Q: The target is a ribonuclease HI family protein from a Nitrososphaeria archaeon.

Target sequence: MECELYIDGASLGNPGPAGYGYVIRCEDGIHKASGHIGVTTNNVAEYRALIEGLRRCLELGCRRVRVCSDSELLVKQLRGDYRVRSRNLIALHGEALELMRSFESVEVVHVSRELNVEADRLAKSAAKTGTGETRSRGR

Starting binder sequence: MFVKLDGDTVIVGPNGPKDEHGNDTYILYFANFDPKAGLSPKEKLKEGKKRFKKWAKEQLAKLKEPSPKFEKEIRLALKELEKLIKEQ

In silico complex, binder last:
């Protein structure tokens, strides 16, 4: 099964109250989720969104995933063009790569913010409210 | 672009075709092998190359328009796999 995974993270203050959000589109429908992370940075929140989204894709039975992110840094780090220097990001980057091995293929795309509106909304809402949500819709 | 054997996984990372919005794409393809199967590094790379070639043919067939850049990336990845096979 093939899926598209849109991810975003948000931190109110960077660092500050943070949340993650993702949207998964696959054959069986659309799956959305968000969660509050606590106090952290934008970059950590974006990696959290990636990790949570990849895990959900695996639960759904996705074998091929296209990851869409509006974070140029995240995309460059995943393709190996950019050195990961932060100790916190090194661990998260490694965790993300280990999850990716569970797929047959992973495609990574840097998208404009206007293509990532719902993931952004989910992440910002979780950061602001301190709560997350999970929603699935068939078709 | 990179190609490597990392333990029991052949990893092939060509640049992909542009998407429907004109964005560049980046691919990580994984051919995983059972450690208990007893395959040599050379056998894993040969089978990984075979699987990648089949997968790449499928991706090319899905394109709405030809992508010479992606075709070149696939050829370069196959050449790098052949180089690694000879080095084993």
């Amino acid at each position: 099964m093939e899926c598209e995974l849109y991810i975003d993270g948000a931190s109110l203050g960077n660092p500050g109250p943070a949340g993650y959000g993702y949207v998964i589109r696959c054959e069986d429908g659309i799956h959305k989720a968000s969660g509050h992370i606590g106090v952290t940075t934008n970059n950590v929140a974006e990696y959290r969104a990636l990790i949570e989204g990849l895990r959900r894709c695996l639960e759904l039975g996705c074998r091929r995933v296209r990851v869409c992110s509006d974070s140029e840094l995240l995309v460059k780090q995943l393709r190996g063009d950019y050195r990961v220097r932060s100790r916190n990001l090194i661990a998260l980057h490694g965790e993300a790569l280990e999850l990716m091995r569970s797929f047959e293929s992973v495609e990574v795309v840097h998208v404009s913010r206007e293509l990532n509106v719902e993931a952004d909304r989910l992440a910002k809402s979780a950061a602001k409210t301190g709560t997350g949500e999970t929603r699935s819709r068939g078709r | 672009m990179f190609v490597k054997l990392d333990g029991d996984t052949v990893i092939v990372g060509p640049n992909g075709p542009k998407d429907e919005h004109g964005n560049d794409t980046y691919i990580l393809y994984f051919a995983n092998f059972d450690p208990k199967a007893g395959l040599s590094p050379k056998e894993k790379l040969k089978e990984g190359k075979k699987r990648f070639k089949k997968w790449a043919k499928e991706q090319l067939a899905k394109l709405k328009e030809p992508s010479p850049k992606f075709e070149k990336e696939i050829r370069l990845a196959l050449k790098e796999l052949e180089k690694l096979i000879k080095e084993q």

A: All structures and binding effects described here are computed predictions, not measurements.

Q: With the starting binder as the reference, is a gain, loss or no change predicted from F30P?

A: A large loss. Binder Phe30, in the third strand, rests against target Met100 and Arg101 and forms a backbone hydrogen bond with Glu104. With proline, no reliable pose emerges. Proline lacks an amide hydrogen and fits strands poorly, so it probably disrupts the pairing between the proteins.

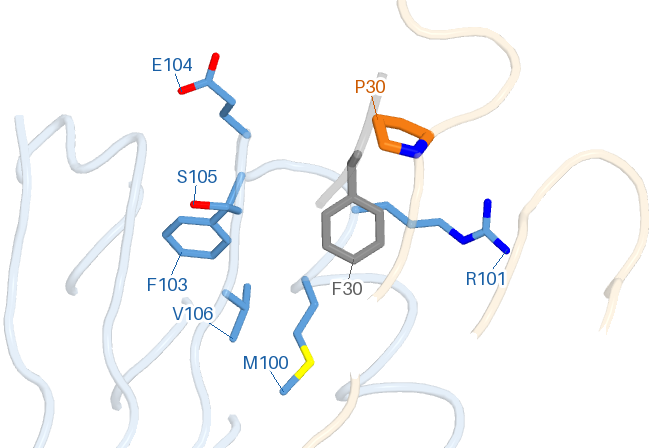
F30P laid onto the reference pose near target Met100, Arg101 and Glu104, with the old side chain gray, the new one orange and target residues blue. Only one of the repeated predictions is pictured each time, with dashes for its possible hydrogen bonds; the text follows the consensus of the predictions, so the two can differ.

Q: What is the expected net effect on binding of Y26Q?

A: A large net loss. Binder Tyr26, in the same strand, lies against target Val75 and Arg79 and hydrogen-bonds to the latter. Glutamine still touches Arg79 and keeps the backbone bond to Val108, but loses the Val75 contact and the Arg79 hydrogen bond. Strand pairing alone seems insufficient here.

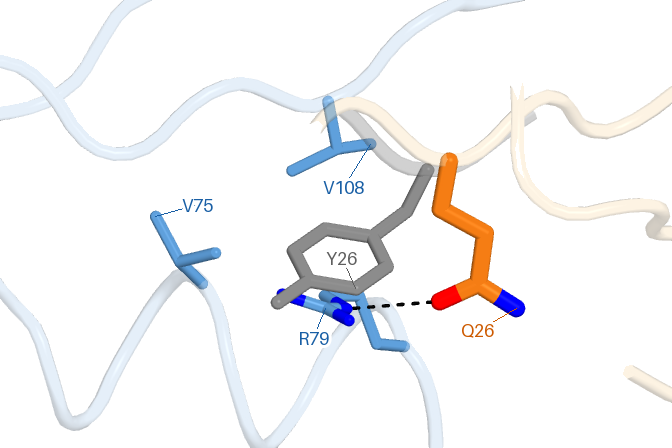
Y26Q beside target Val75, Arg79 and Val108.

Q: Is T25H with Y29E predicted to harm or help the complex?

A: To harm it greatly. Binder Thr25, in a loop, hydrogen-bonds to target Glu107 and touches Val109, while Tyr29 leans on Glu104. The variant has no dependable pose. A glutamate near Glu104 could be repelled, but either substitution may be responsible.

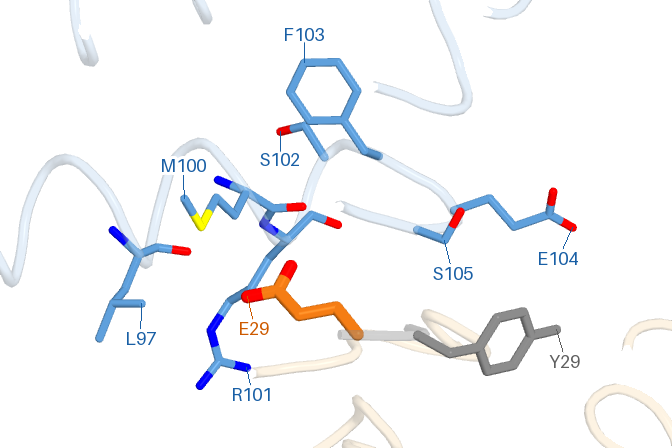
Y29E laid onto the reference pose near target Glu104 and Ser105.

Q: What is your best estimate of whether D19E with L28K strengthens, weakens or preserves binding?

A: It weakens it greatly, by this estimate. Binder loop residue 19 goes from grazing target Arg66 and Val109 to no stable contact. Lys28 keeps leucine's backbone bond to target Val106, but binder Asn23 and Thr25 leave Val109, and Tyr26 trades Val75 for Val108. A charge may suit the nonpolar surroundings of position 28 poorly, though lysine is not tested alone.

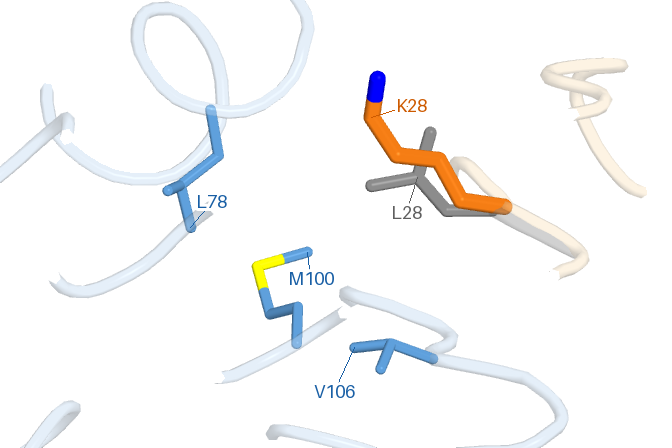
L28K near target Leu78, Met100 and Val106.

Q: Does the model give a gain, loss or no change for L28S?

A: A loss. The binder adopts a different pose, with Ser28 touching target Arg79 and making its backbone bond to Val108 instead of Val106. Those were partners of binder Tyr26, which suggests that the strand slips out of register with a small polar residue at 28.

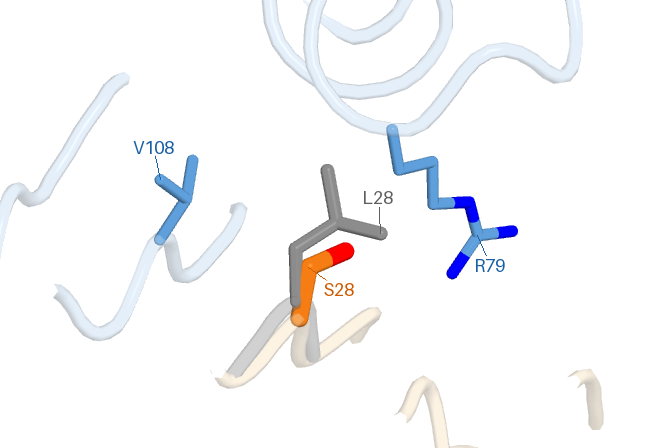
L28S near target Arg79 and Val108, with the old binder laid onto the new pose.

Q: What net effect is predicted when the reference takes D6Y and L28I?

A: A net loss in binding. Binder Asp6, in the first strand, forms a salt bridge with target Arg101, which tyrosine only brushes. Ile28 retains the backbone bond to target Val106. The missing charge pair is a plausible cause, but isoleucine's branched shape could also contribute.

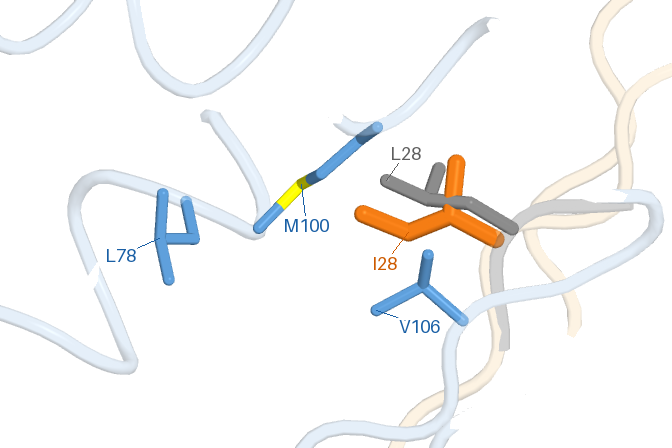
L28I near target Leu78, Met100 and Val106.

Q: Should we expect E20M with Y26E to be harmful or helpful?

A: Very harmful, and no pose can be trusted. Methionine cannot make the salt bridge from binder loop residue Glu20 to target Arg66, and Glu26 replaces the ring lying on target Val75 and Arg79. Either could be costly.

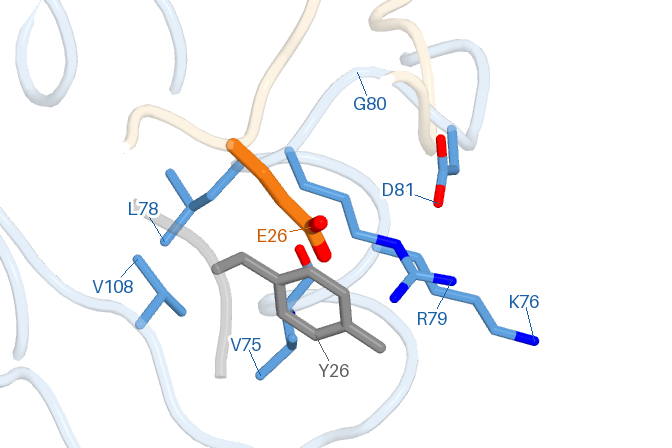
Y26E laid onto the reference pose near target Val75, Arg79 and Val108.

Q: Would you estimate that N23D strengthens, weakens or preserves binding?

A: The prediction is much weaker binding. Binder Asn23 sits in a loop against target Val109, whereas aspartate leaves it and only skims His110. The two are similar in size, so the likely problem is a charge that prefers water to a valine surface.

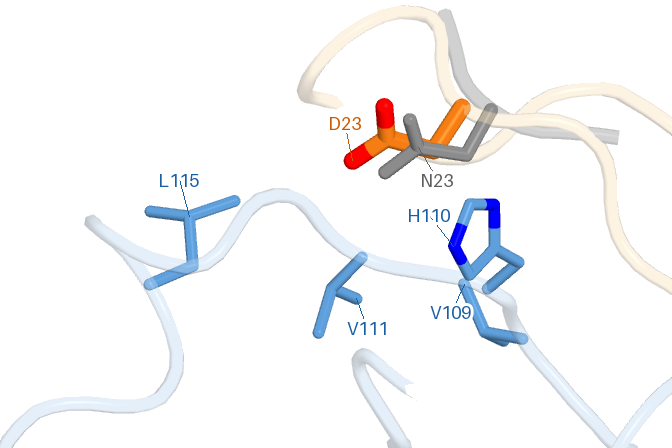
N23D near target Val109 and His110.

Q: Gain, loss or no change from Y29I with Q59D?

A: A large predicted loss. Ile29 gives up tyrosine's contact with target Glu104. Binder helix residue 59, formerly just reaching target Arg64, forms a salt bridge with Arg83 in a shifted pose. Meanwhile the binder's Asp6 bridge to Arg101, Asn23 contact with Val109 and Tyr26 contact with Val75 disappear. One new charge pair apparently cannot compensate.

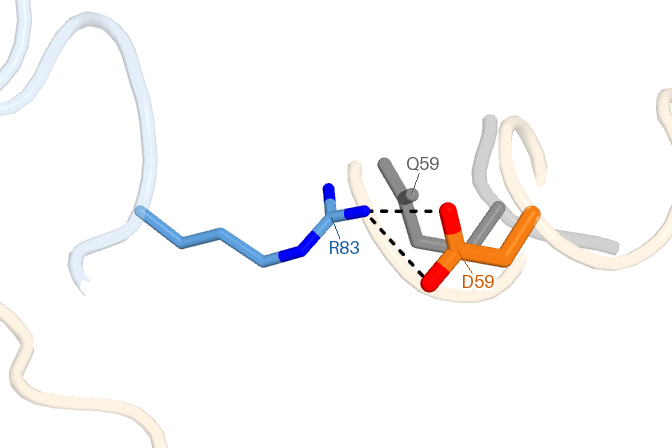
Q59D and target Arg83, with the old binder laid onto the new pose.

Q: What is the computed net effect of E20D?

A: A net loss. Binder Glu20 pairs with target Arg66, but aspartate holds no lasting contact, and binder Asn23 also comes off Val109. The charge is unchanged, so glutamate's extra methylene probably supplies necessary reach.

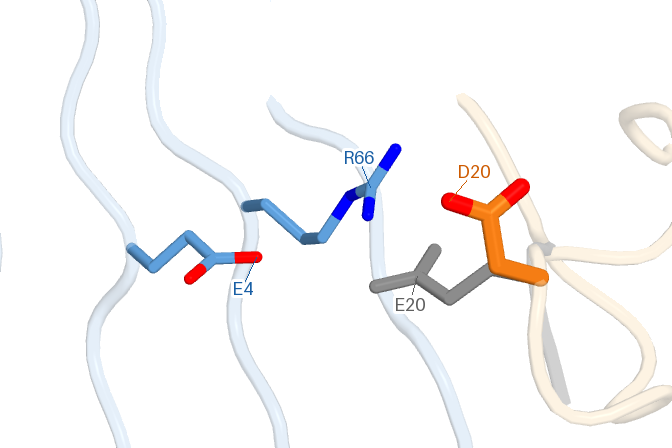
E20D near target Glu4 and Arg66.

Q: Is the design with E20K and Y29F modelled as harmful or helpful?

A: Strongly harmful. Lys20 loses the bridge to target Arg66, as expected of a positive charge, and Phe29 exchanges Glu104 for faint contact with Ser105 and Val106. The pose shifts: binder Tyr26 moves its hydrogen bond from target Arg79 to Glu72, Gly13 bonds to Arg79, and Asn23 and Thr25 leave Val109. The substitutions' effects cannot be separated.

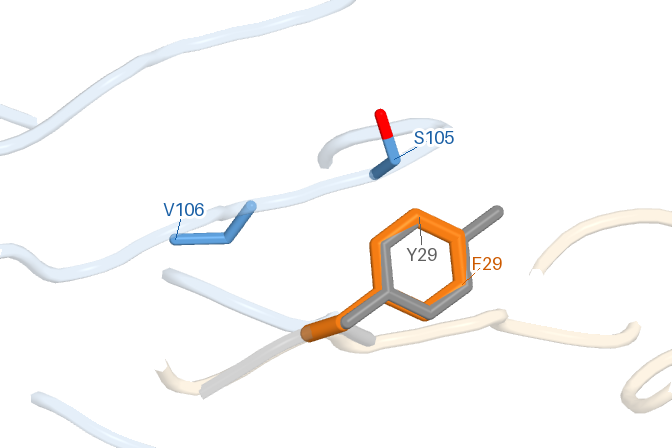
Y29F near target Ser105 and Val106, with the old binder laid onto the new pose.

Q: By your estimate, does D6G with N32H strengthen, weaken or preserve binding?

A: It is predicted to weaken it severely, leaving no convincing pose. Binder Asp6 pairs with the side chain of target Arg101, and Asn32 hydrogen-bonds to that residue's backbone. Changing both may release this end of the interface, although glycine could also destabilize the binder's own strand.

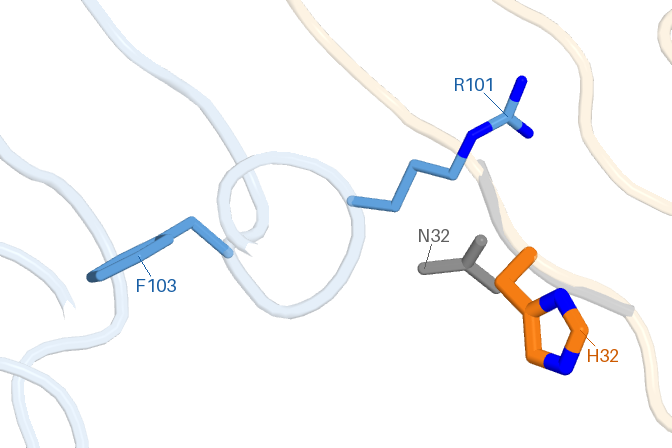
N32H laid onto the reference pose near target Arg101 and Phe103.

Q: Is a gain, loss or no change expected from L28F with Y29H?

A: A large gain, and this design becomes the reference. Binder Phe28 keeps the backbone bond to target Val106 and adds packing against Met100 and Val108. His29 only lightly touches target Glu104 and Ser105, while binder Trp55 gains a hydrogen bond to Ser105. The ring plausibly fills a hydrophobic space that leucine underfills, but neither substitution is tested alone.

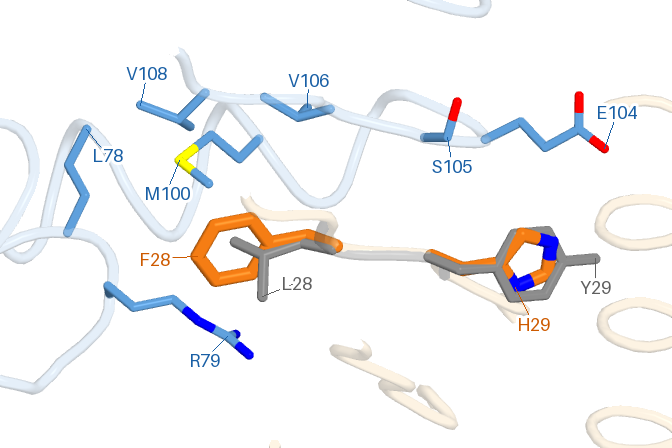
L28F and Y29H near target Met100, Glu104, Ser105, Val106 and Val108.

Q: What net effect is predicted when this reference takes F30Y?

A: A net gain, so Tyr30 is carried forward in the new reference. Like phenylalanine, it lies against target Met100 and Arg101 and keeps the backbone bond to Glu104, though it loses a contact with Val106. No new bond appears for the hydroxyl, so the contacts leave the gain unexplained.

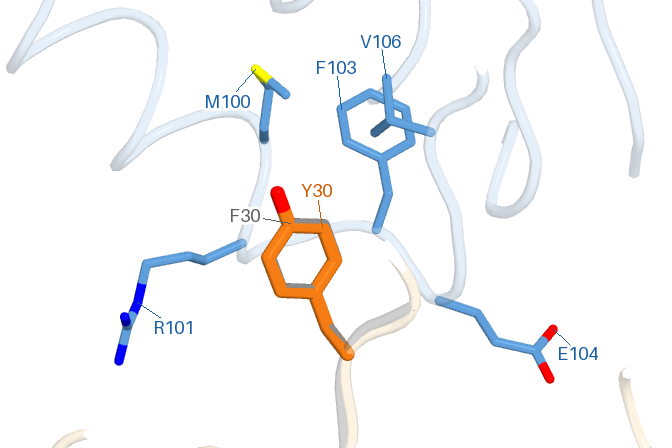
F30Y near target Met100, Arg101, Glu104 and Val106.

Q: Is N32S with E58D harmful or helpful in the prediction?

A: Roughly neutral, so the reference stays. Ser32 loses the hydrogen bond to target Arg101. Asp58, in the binder's helix, keeps the salt bridge to target Arg64 but sits near the like-charged Glu2. Binder Asn15 loses a bond to Arg79, while His29 and Tyr30 gain packing on Glu104 and Val106, respectively. These changes may offset one another.

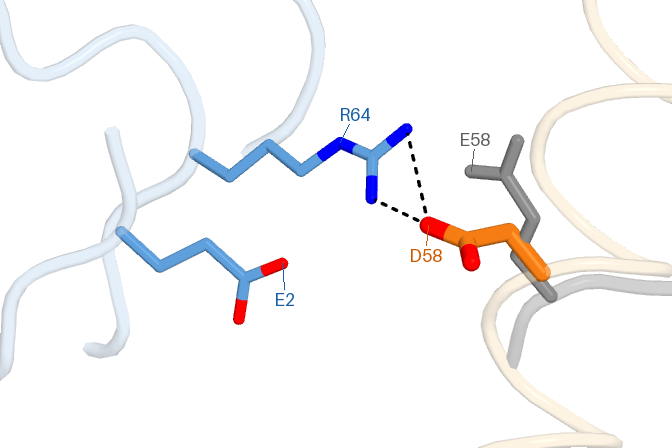
E58D near target Glu2 and Arg64.

Q: What is your estimate for F28M with Y30F: stronger, weaker or preserved binding?

A: Much weaker, by this estimate. Binder Met28 still touches target Met100 but trades Val108 for Val106. Phe30 adds contacts with target Glu104 and Val106, and binder Asn15 loses its bond to Arg79. Undoing the favorable Tyr30 probably costs something, and flexible methionine may fill the space less well than a ring.

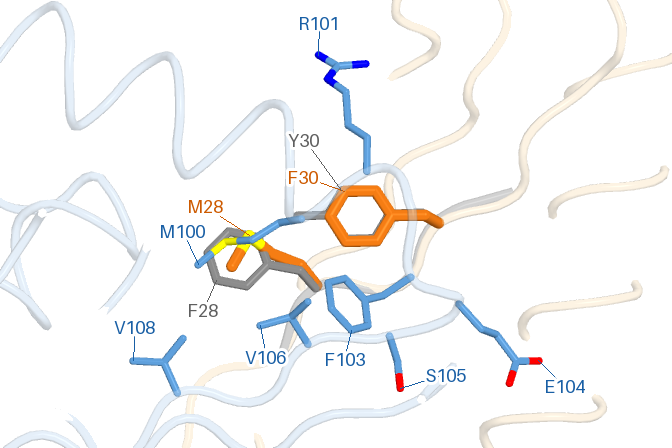
Y30F and F28M near target Met100, Arg101, Glu104, Val106 and Val108.

Q: Gain, loss or no change from Y30I with K62Y?

A: A large computed loss. Binder Ile30 keeps target Arg101 and the Glu104 backbone bond but no longer reaches Met100. In the helix, Tyr62 makes no steady contact, losing lysine's salt bridge to target Glu2 along with its unfavorable closeness to Arg64. Binder Trp55 also leaves Ser105. Both substitutions may contribute.

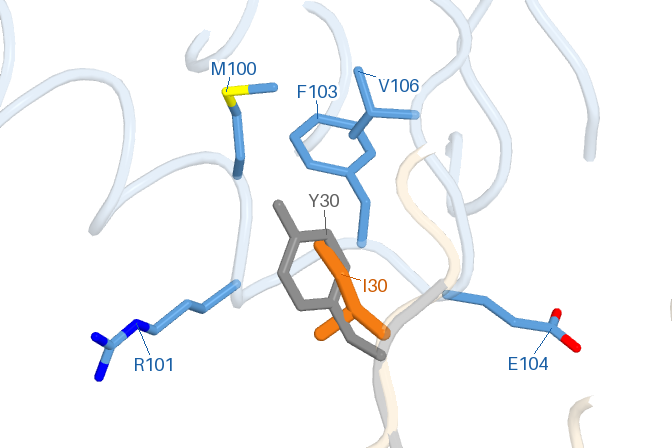
Y30I near target Met100, Arg101 and Glu104.

Q: What net effect on binding is expected from Y26F?

A: Essentially none, so the reference stays. Here binder Tyr26 already lacks its hydrogen bond to target Arg79. Phenylalanine retains the Val75 and Arg79 contacts and the Val108 backbone bond, and adds packing on Leu78 and Val108. Together with the glutamine result, this suggests that the ring matters more than the hydroxyl.

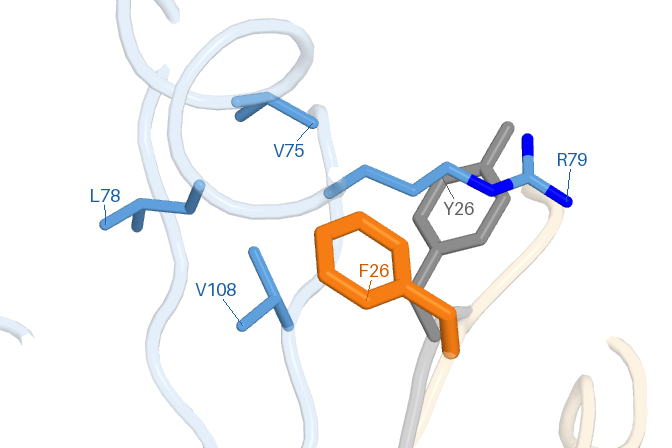
Y26F beside target Val75, Leu78, Arg79 and Val108.

Q: Which design is best overall?

A: The one carrying L28F, Y29H and F30Y, which is predicted to bind far better than the start, with a confidently modelled interface.

Final sequence: MFVKLDGDTVIVGPNGPKDEHGNDTYIFHYANFDPKAGLSPKEKLKEGKKRFKKWAKEQLAKLKEPSPKFEKEIRLALKELEKLIKEQ

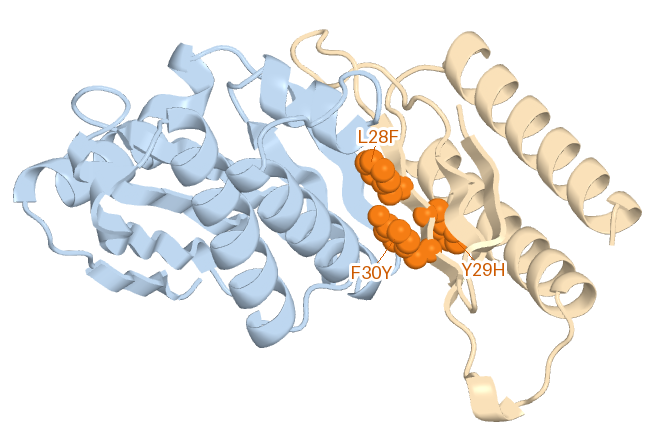
The whole final complex, with the target pale blue, the binder pale orange and the side chains changed from the start as orange spheres.

Q: What does this target want from a binder?

A: The predictions favor a strand whose positions 26, 28 and 30 pair with the backbones of target Val108, Val106 and Glu104, each carrying an aromatic ring. Tyrosine or phenylalanine at 26 covers target Val75 and Arg79. Phenylalanine at 28, alongside His29, reaches Met100 and Val108, and tyrosine at 30 lies on Met100 and Arg101.

Around that strand, they favor a long acidic residue at 20 for target Arg66 and a neutral Asn23 against Val109. The best design also keeps binder Asp6 paired with target Arg101, Glu58 with Arg64 and Lys62 with Glu2, plus hydrogen bonds from Thr25 to Glu107 and Trp55 to Ser105, though none of these is tested alone. Positions 32 and 58 tolerate serine and aspartate together.

The predictions argue against proline in the pairing strand, polar or charged replacements for its rings, a negative charge at 23 and a shortened side chain at 20.